Engineer: One target aspartate sits in a loop between helices, held by a histidine and a lysine of the antibody's heavy chain. The target is a SnoaL-like domain-containing protein from Actinomycetes, and the binder is an Fv, numbered sequentially along each chain.

Target: MTDAVTDAPTQQTAEAEVTAVVVAMYRALGDRAAFDAHLHPEITIWESDADALLHGLTALDELRDVRRERGADGPAPTSVGPEEIRADVWGDVAVVRYLLRATFPAPTADERFRVTDVLRREQTWRIVHHHAEKLA

Starting design: VH: QVQLVQSGAEVKKPGSSVKVSCKASGYTLSDHPIHWVRQAPGQGLEWMGIIEPVSSITYYNQRFKGRVTITADESTSTAYMELSSLRSEDTAVYYCARKDYYKEAFAYWGQGTLVTVSS VL: DIVMTQTPLSLSVTPGQPASISCRSSQSFSSKSRIPLLHWYLQKPGQSPQLLIYKASKRASGVPDRFSGSGSGTDFTLKISRVEAEDVGVYYCMQGLQLPLTFGQGTKLEIK

Backbone model:
């Protein structure tokens, strides 16, 4: 406990910072500009509902538009958030792994995903690669 | 229903600071980012910044050069915008606003708070 | 920053006549432009802005069908098929795509 609190803020502070990025990002679902402020413009993405690697925010926006049109008749999620977050930081690079849970109004079942985010710090920490795999 | 209710009008001297509040009701404050937008008399709308209330992560319009600070207090369901080193050009109506999940547009606006900066 | 340019900045219309407002962005919203995050707001005198059109073409709740939006890429248009006295105010387009969010300069609509 003694080594974490006062005199080594860079490592534990960096882990807390990248964890906060992931948490804040999912709190911004439905606010695309706020969500994407956490993403690098050249981000690459593996999504469970897309076969090809997505490149950049334009590709992500296209997928989002398809998803939103499909969901226009269905419920919005009641919550979406990371669980069991594990962050590792090496200088200006970080890897954050977590389970992502999306909950919906009954009778729609929860959805869960295994997620790995790679982040890079330039001015701020931003996600440069996102991999989400839906769990059964 | 979602409502955003702001604090009352203020008169300030140049060089001082102002802190405007925005109380949210009808939803949980931490579930949605809050944006701040201002409008000088006879002028258009200018976006100032955003906060994600849980993490307190913010993004500010660089036009304010570090003079704006946005905060949130989940226990009172209230967001705040503080503008420091006030100038006469900061005389404006200040709005808080929140997006609708599906519309992705500002569907909810506070009533506005007039801040007048005069000597 | 994405610059949003509205034309005209002022518009005086005889009641019952159509009105059209243009909004141009300095950057394209999407190469495929399927659903642009381009929104229109109306600010009536003495009021907060209210959402009128979202995602270029979709009317917000309670907005009359005489209002319509269209456009893609960098060019967007708001049309009012028959202007009424209650339509008086300032119309703003806004891009919701990236921070900082940016508005057009506004178009003031008046009745002749």
């Amino acid at each position: 406990m003694t080594d974490a609190v006062t005199d080594a803020p860079t490592q534990q502070t960096a882990e807390a910072e990248v964890t906060a990025v992931v948490v804040a990002m999912y709190r911004a679902l439905g606010d695309r500009a706020a969500f994407d402020a956490h993403l690098h413009p050249e981000i690459t993405i593996w999504e469970s509902d897309a076969d090809a690697l997505l490149h950049g925010l334009t590709a992500l926006d296209e997928l989002r538009d398809v998803r939103r049109e499909r969901g226009a008749d269905g419920p919005a999620p009641t919550s979406v958030g990371p669980e069991e977050i594990r962050a590792d930081v090496w200088g200006d690079v970080a890897v954050v792994r977590y389970l992502l849970r999306a909950t919906f109004p009954a009778p729609t079942a929860d959805e869960r995903f295994r997620v790995t985010d790679v982040l890079r710090r330039e001015q701020t920490w931003r996600i440069v690669h996102h991999h989400a795999e839906k769990l059964a | 229903q979602v409502q955003l209710v702001q604090s009352g009008a203020e008169v300030k001297k140049p060089g001082s600071s102002v802190k405007v509040s925005c109380k949210a009701s009808g939803y949980t404050l931490s579930d949605h980012p809050i944006h701040w937008v201002r409008q000088a008399p006879g002028q258009g709308l200018e976006w100032m910044g955003i906060i994600e209330p849980v993490s307190s992560i913010t993004y500010y319009n660089q036009r304010f050069k570090g003079r704006v600070t946005i905060t949130a207090d989940e226990s009172t369901s209230t967001a705040y915008m503080e503008l420091s080193s006030l100038r006469s050009e900061d005389t404006a109506v200040y709005y808080c606003a929140r997006k609708d999940y599906y519309k992705e547009a500002f569907a909810y606006w506070g009533q506005g708070t007039l801040v007048t900066v005069s000597s | 920053d994405i610059v949003m340019t509205q034309t005209p900045l002022s518009l005086s219309v005889t009641p019952g006549q159509p009105a059209s407002i243009s909004c141009r962005s300095s950057q394209s919203f999407s190469s495929k432009s399927r659903i642009p995050l381009l929104h229109w707001y109306l600010q009536k005198p003495g009021q907060s802005p209210q959402l009128l059109i979202y995602k270029a073409s979709k009317r917000a709740s309670g907005v009359p069908d005489r209002f319509s939006g269209s456009g893609s890429g960098t060019d967007f248009t708001l049309k009012i098929s028959r202007v009424e006295a209650e339509d008086v105010g300032v119309y703003y387009c806004m891009q919701g795509l990236q921070l900082p969010l940016t508005f057009g300069q506004g178009t003031k609509l008046e009745i002749k």

Analyst: All the structures and binding changes here are computed predictions, not observations.

Engineer: The first step is heavy-chain Y102→G in CDR-H3. The tyrosine rests on target A76 and hydrogen-bonds to its backbone. Does the mutation improve binding?

Analyst: Yes, predicted binding improves, and we keep it. Glycine only grazes target R68, light-chain K55 ends up near that like charge, and light-chain K58 loses its salt bridge to target E69. These contacts don't explain the gain.

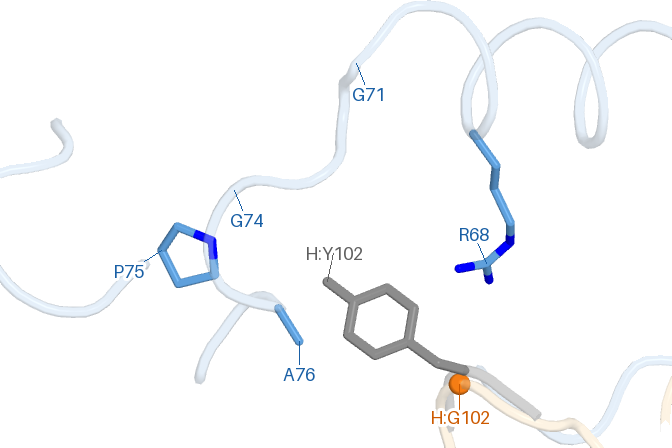
Heavy-chain Y102→G near target R68 and A76, with the old side chain gray, the new orange and target residues blue. The close-ups each come from a single predicted structure, whose polar contacts are dashed; the text goes by what most predictions agree on, which may be fewer bonds.

Engineer: Light-chain L99 in CDR-L3 lies against target A33. Does L99→V leave affinity intact?

Analyst: No, predicted affinity drops, so leucine stays. Valine still meets A33, but heavy-chain contacts with target H38, A76 and P77 disappear. The shorter side chain may shift how the antibody sits.

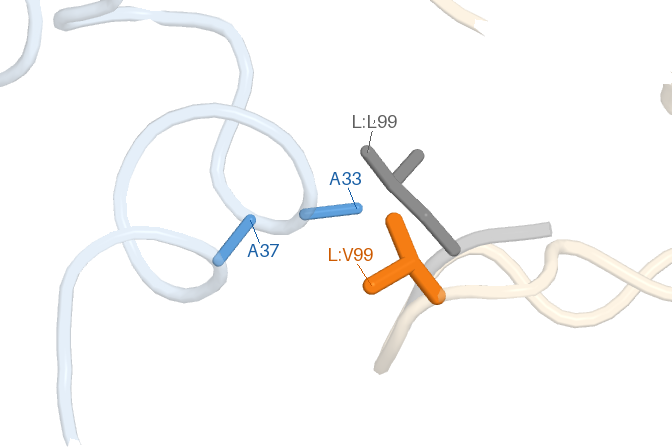
Light-chain L99→V beside target A33 and A37.

Engineer: Light-chain S30 in CDR-L1 just brushes target T58. True or false: compared with the best design so far, S30→V changes binding very little.

Analyst: False; modelled binding deteriorates, and serine stays. Valine finds no steady partner. Perhaps a small polar residue suits this loop better.

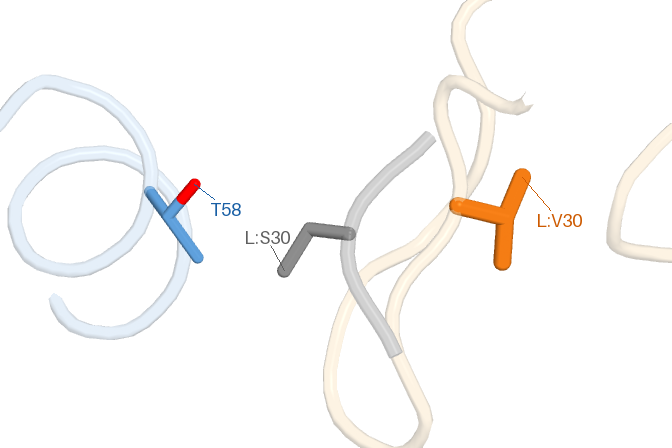
Light-chain S30→V near target T58.

Engineer: Heavy-chain V54 in CDR-H2 leans on target R27. Does V54→I improve binding?

Analyst: No, the prediction is roughly neutral, so we retain valine. Isoleucine touches the same arginine, and heavy-chain E52 gains a hydrogen bond to target H38, apparently without net benefit.

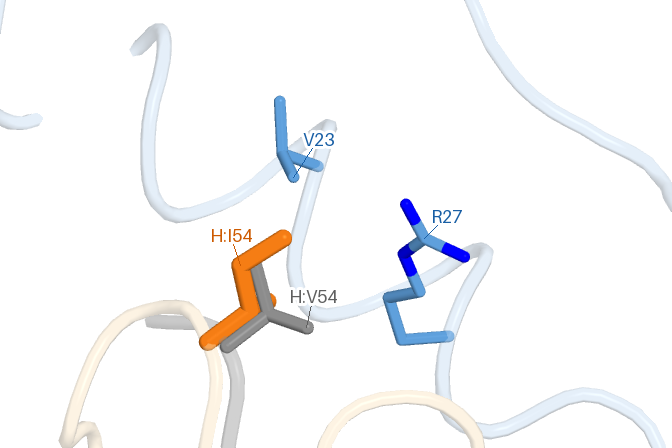
Heavy-chain V54→I beside target V23 and R27.

Engineer: Heavy-chain P33 in CDR-H1 sits against target A28. Does affinity survive P33→F?

Analyst: No, computed affinity falls, and proline stays. Phenylalanine reaches target A28 and A34, but heavy-chain E104 loses its salt bridge to target R32, and heavy-chain Y101 leaves target A76 and P77. The bulky ring may displace CDR-H3.

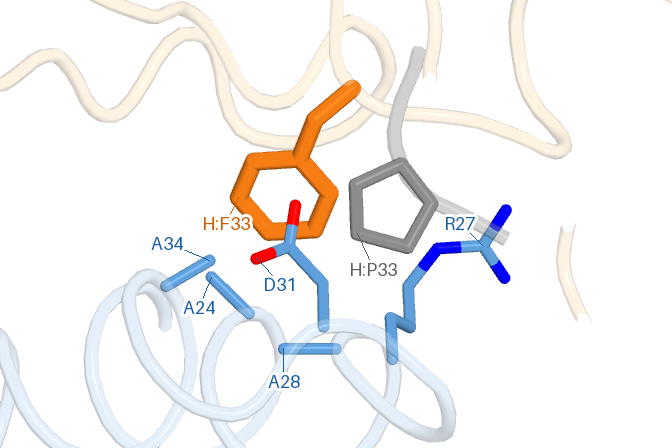
Heavy-chain P33→F among target A28, D31 and A34.

Engineer: Heavy-chain E52 in CDR-H2 lies across target A24 and R27. True or false: E52→G makes little difference.

Analyst: False; predicted binding deteriorates sharply, so we discard it. Glycine has no steady contact, although heavy-chain P53 and V54 gain some. Removing the side chain probably leaves this helix face poorly covered.

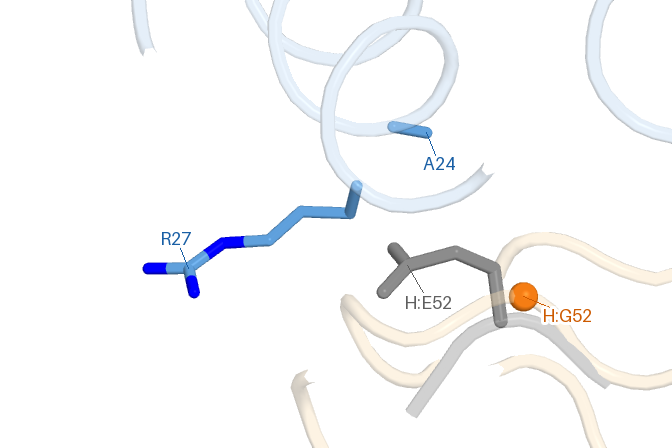
Heavy-chain E52→G beside target A24 and R27.

Engineer: Light-chain I35 in CDR-L1 touches target D65 and hydrogen-bonds to it through its own backbone. Does I35→K improve binding?

Analyst: No, it makes modelled binding worse, and isoleucine stays. Lysine loses both contacts and merely skims target R68. That nearby positive charge may offset any attraction to D65.

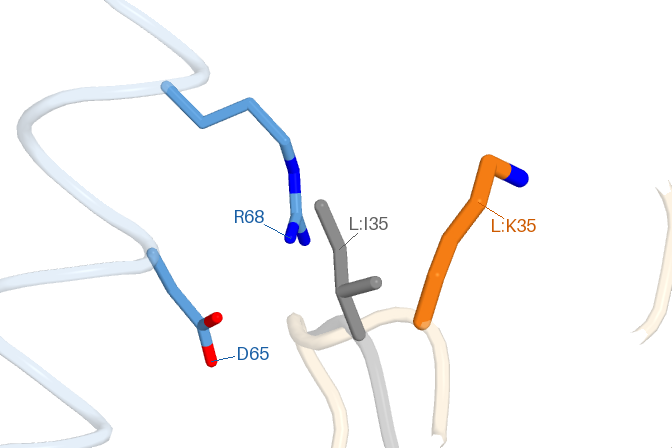
Light-chain I35→K near target D65 and R68.

Engineer: Next is light-chain S31→R/K32→S, in the same loop. S31 has no steady contact, while K32 rests on target E62. Is affinity unchanged?

Analyst: No, predicted affinity actually increases, and both join the best design so far. Arginine forms salt bridges with target D36 and D61 and lies along target L57 and T58, while serine hardly reaches D61. Bridging two carboxylates plausibly helps, but this step cannot separate the mutations.

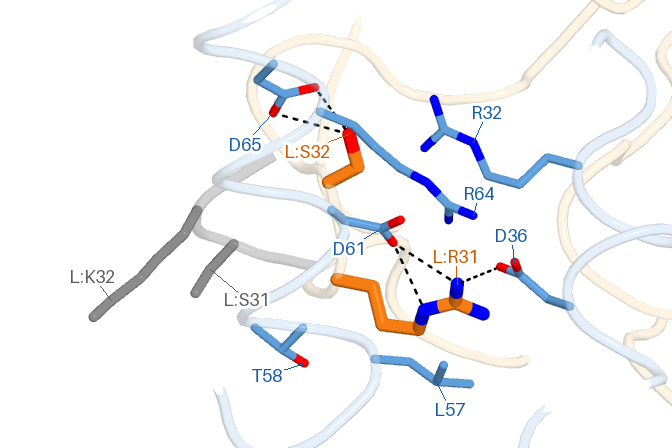
Light-chain S31→R/K32→S near target D36, L57, T58 and D61, with the old binder laid onto the new pose.

Engineer: Now heavy-chain S30→Y/E52→T. S30 grazes target R27, and E52 covers target A24 and R27. True or false: binding changes very little.

Analyst: False; computed binding weakens, and neither is kept. Tyrosine still only grazes R27, threonine retains just A24, and heavy-chain I57 loses target A20 and H38. Threonine may be too short, though either mutation could be responsible.

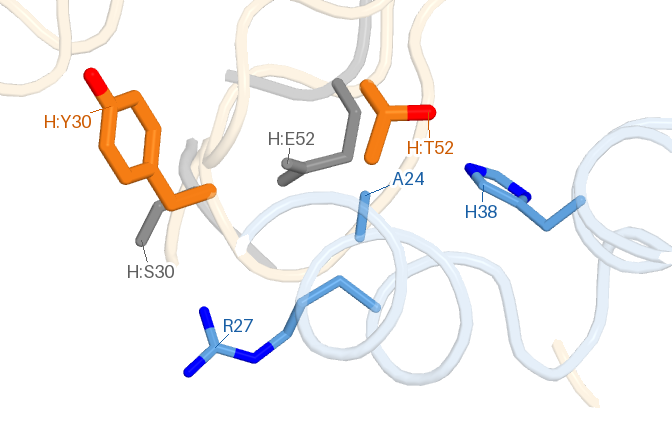
Heavy-chain S30→Y/E52→T near target A24, R27 and H38.

Engineer: Light-chain L101 in CDR-L3 makes only glancing contact with target A33. Does L101→K improve binding?

Analyst: No, predicted binding is far worse, so leucine stays. The complex is too uncertain for its contacts to be read. Leucine may support the junction of the antibody's chains, where a buried charge would be costly.

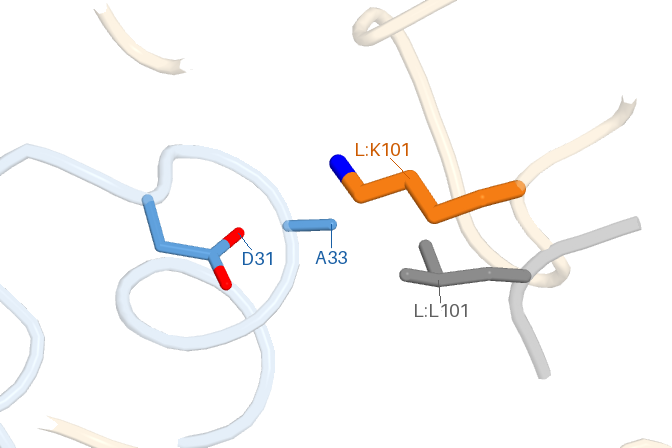
Light-chain L101→K near target D31 and A33.

Engineer: Back to heavy-chain E52, still against target A24 and R27. Does E52→H leave affinity where it is?

Analyst: No, modelled affinity rises, and we carry it forward. Histidine nestles against target A24, A34 and H38, hydrogen-bonding to H38 and the A24 backbone. Heavy-chain S30 also gains a hydrogen bond to target R27. A polar ring seems to fill this space and pair with its edges better than glutamate, threonine or glycine.

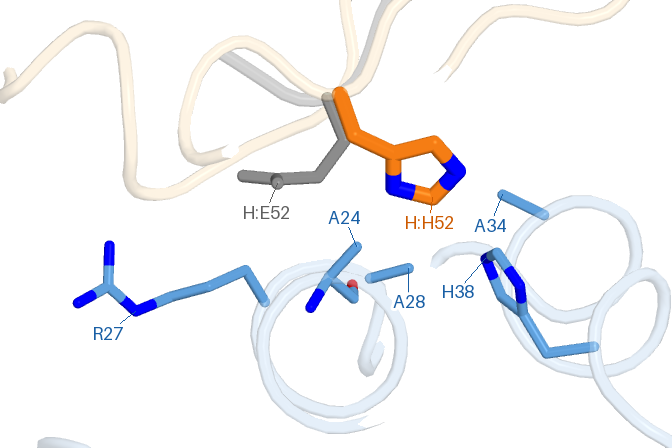
Heavy-chain E52→H among target A24, A34 and H38.

Engineer: Consider light-chain S32→N/L99→I. S32 now touches target D61 and hydrogen-bonds to target D65, while L99 meets target A33. True or false: binding hardly changes.

Analyst: True, as predicted, and the best design so far stands. Asparagine has no steady contact, while isoleucine keeps A33. Isoleucine may supply bulk that valine lacks, although the paired mutations could mask each other.

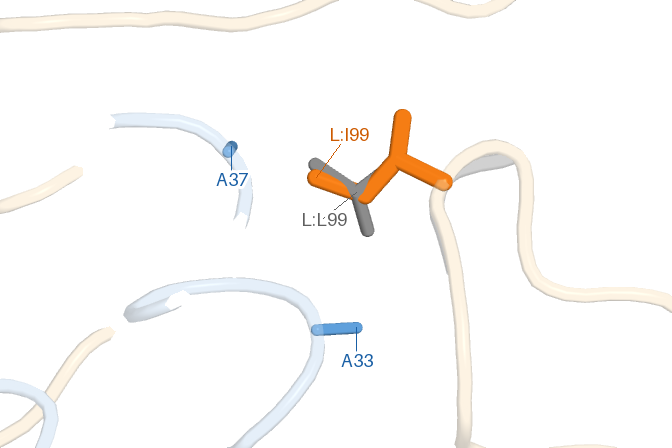
Light-chain L99→I beside target A33 and A37.

Engineer: Heavy-chain Y101 in CDR-H3 spans target L29, G30, A76 and P77. Does Y101→T improve binding?

Analyst: No, it's computed to be roughly neutral, and tyrosine stays. Threonine keeps only G30, which suggests that the ring's wider contacts contribute little overall.

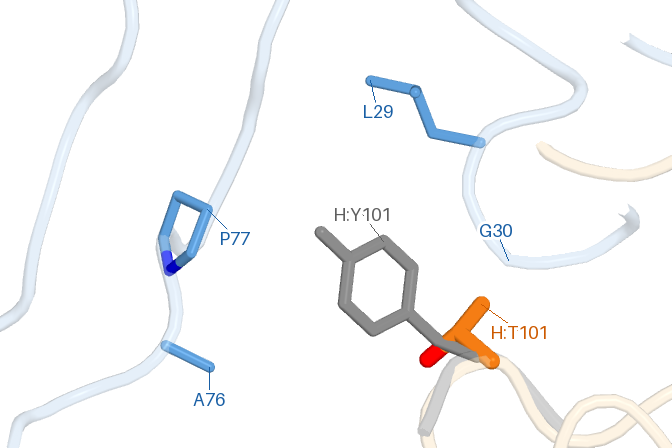
Heavy-chain Y101→T near target L29, G30, A76 and P77.

Engineer: Heavy-chain P33 now rests on target A28 and D31. Does P33→N leave affinity intact?

Analyst: No, predicted affinity drops steeply, so proline remains. Asparagine makes only faint contacts, and the hydrogen bonds from heavy-chain S30 to target R27 and heavy-chain H52 to target A24 vanish. Since phenylalanine also loses, proline's compact, rigid ring probably helps seat these loops.

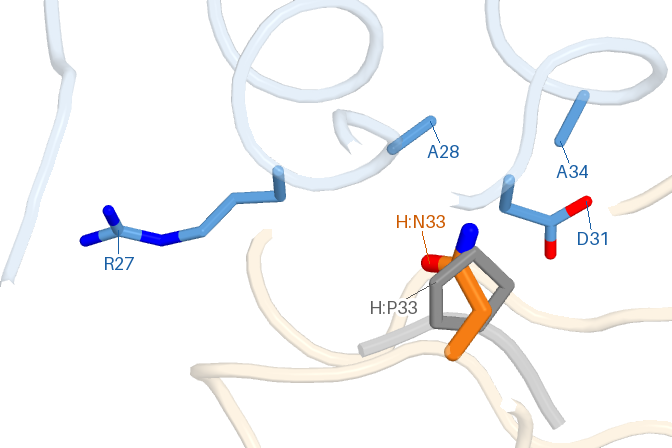
Heavy-chain P33→N among target R27, A28, D31 and A34.

Engineer: Take heavy-chain S55→G/light-chain R31→F. The serine touches target A20. The arginine bridges target D36 and D61 and lies along target L57 and T58, close to the like charge of target R64. True or false: binding changes very little.

Analyst: False; modelled binding deteriorates, and neither is kept. Glycine scarcely meets A20, and phenylalanine only brushes T58. The arginine's salt bridges go, as does the one from heavy-chain E104 to target R32, and light-chain S32 loses its contacts. Lost charge pairing is a likely cause, though glycine may contribute.

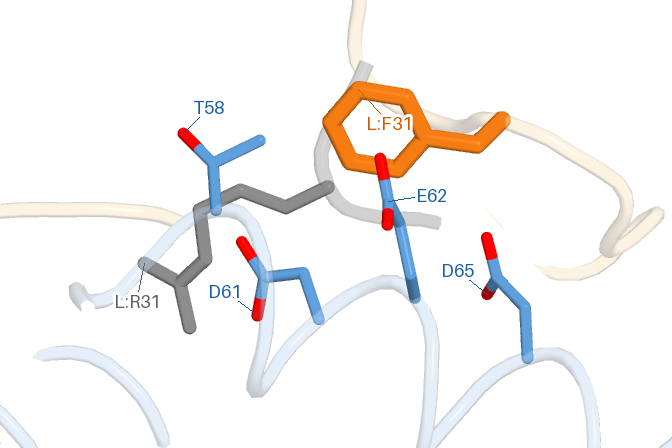
Light-chain R31→F near target T58, D61, E62 and D65, with the old binder laid onto the new pose.

Engineer: Which design is best overall?

Analyst: The one with heavy-chain Y102→G/E52→H and light-chain S31→R/K32→S. It is predicted to bind far better than the start, with a confidently modelled interface.

Final design: VH: QVQLVQSGAEVKKPGSSVKVSCKASGYTLSDHPIHWVRQAPGQGLEWMGIIHPVSSITYYNQRFKGRVTITADESTSTAYMELSSLRSEDTAVYYCARKDYGKEAFAYWGQGTLVTVSS VL: DIVMTQTPLSLSVTPGQPASISCRSSQSFSRSSRIPLLHWYLQKPGQSPQLLIYKASKRASGVPDRFSGSGSGTDFTLKISRVEAEDVGVYYCMQGLQLPLTFGQGTKLEIK

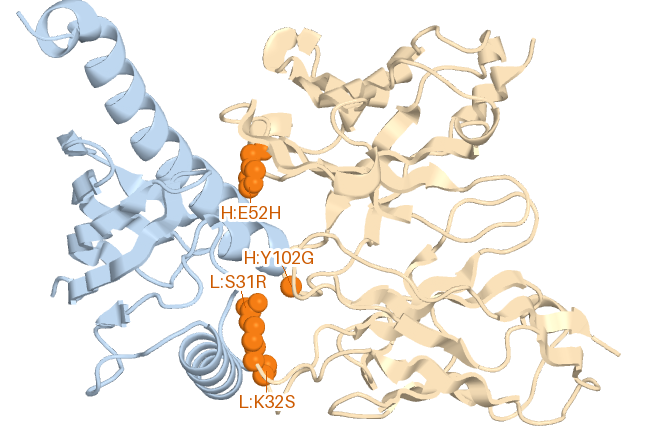
The whole final complex, with the target pale blue, the binder pale orange and side chains that differ from the start as orange spheres.

Engineer: What does this target want from a binder?

Analyst: The predictions favor a close fit over target A24, A28, A34 and H38, with compact proline at heavy-chain 33 and a hydrogen-bonding histidine at heavy-chain 52. Target D36 and D61 appear to suit arginine at light-chain 31, introduced together with serine at 32. Glycine is favored over tyrosine at heavy-chain 102, for unclear reasons.

The modelled interface also holds target D31 with heavy-chain H35 and K99, target R27 with heavy-chain D31, and target R32 and R68 with heavy-chain E104, though no step mutates those antibody residues. Heavy-chain 54 tolerates isoleucine, and heavy-chain 101 tolerates threonine.

On the light chain, the predictions favor keeping serine at 30 and sizeable aliphatic side chains at 35, 99 and 101. They argue against lysine at light-chain 35 and phenylalanine at heavy-chain 33, and most strongly against glycine at heavy-chain 52, asparagine at heavy-chain 33 and lysine at light-chain 101.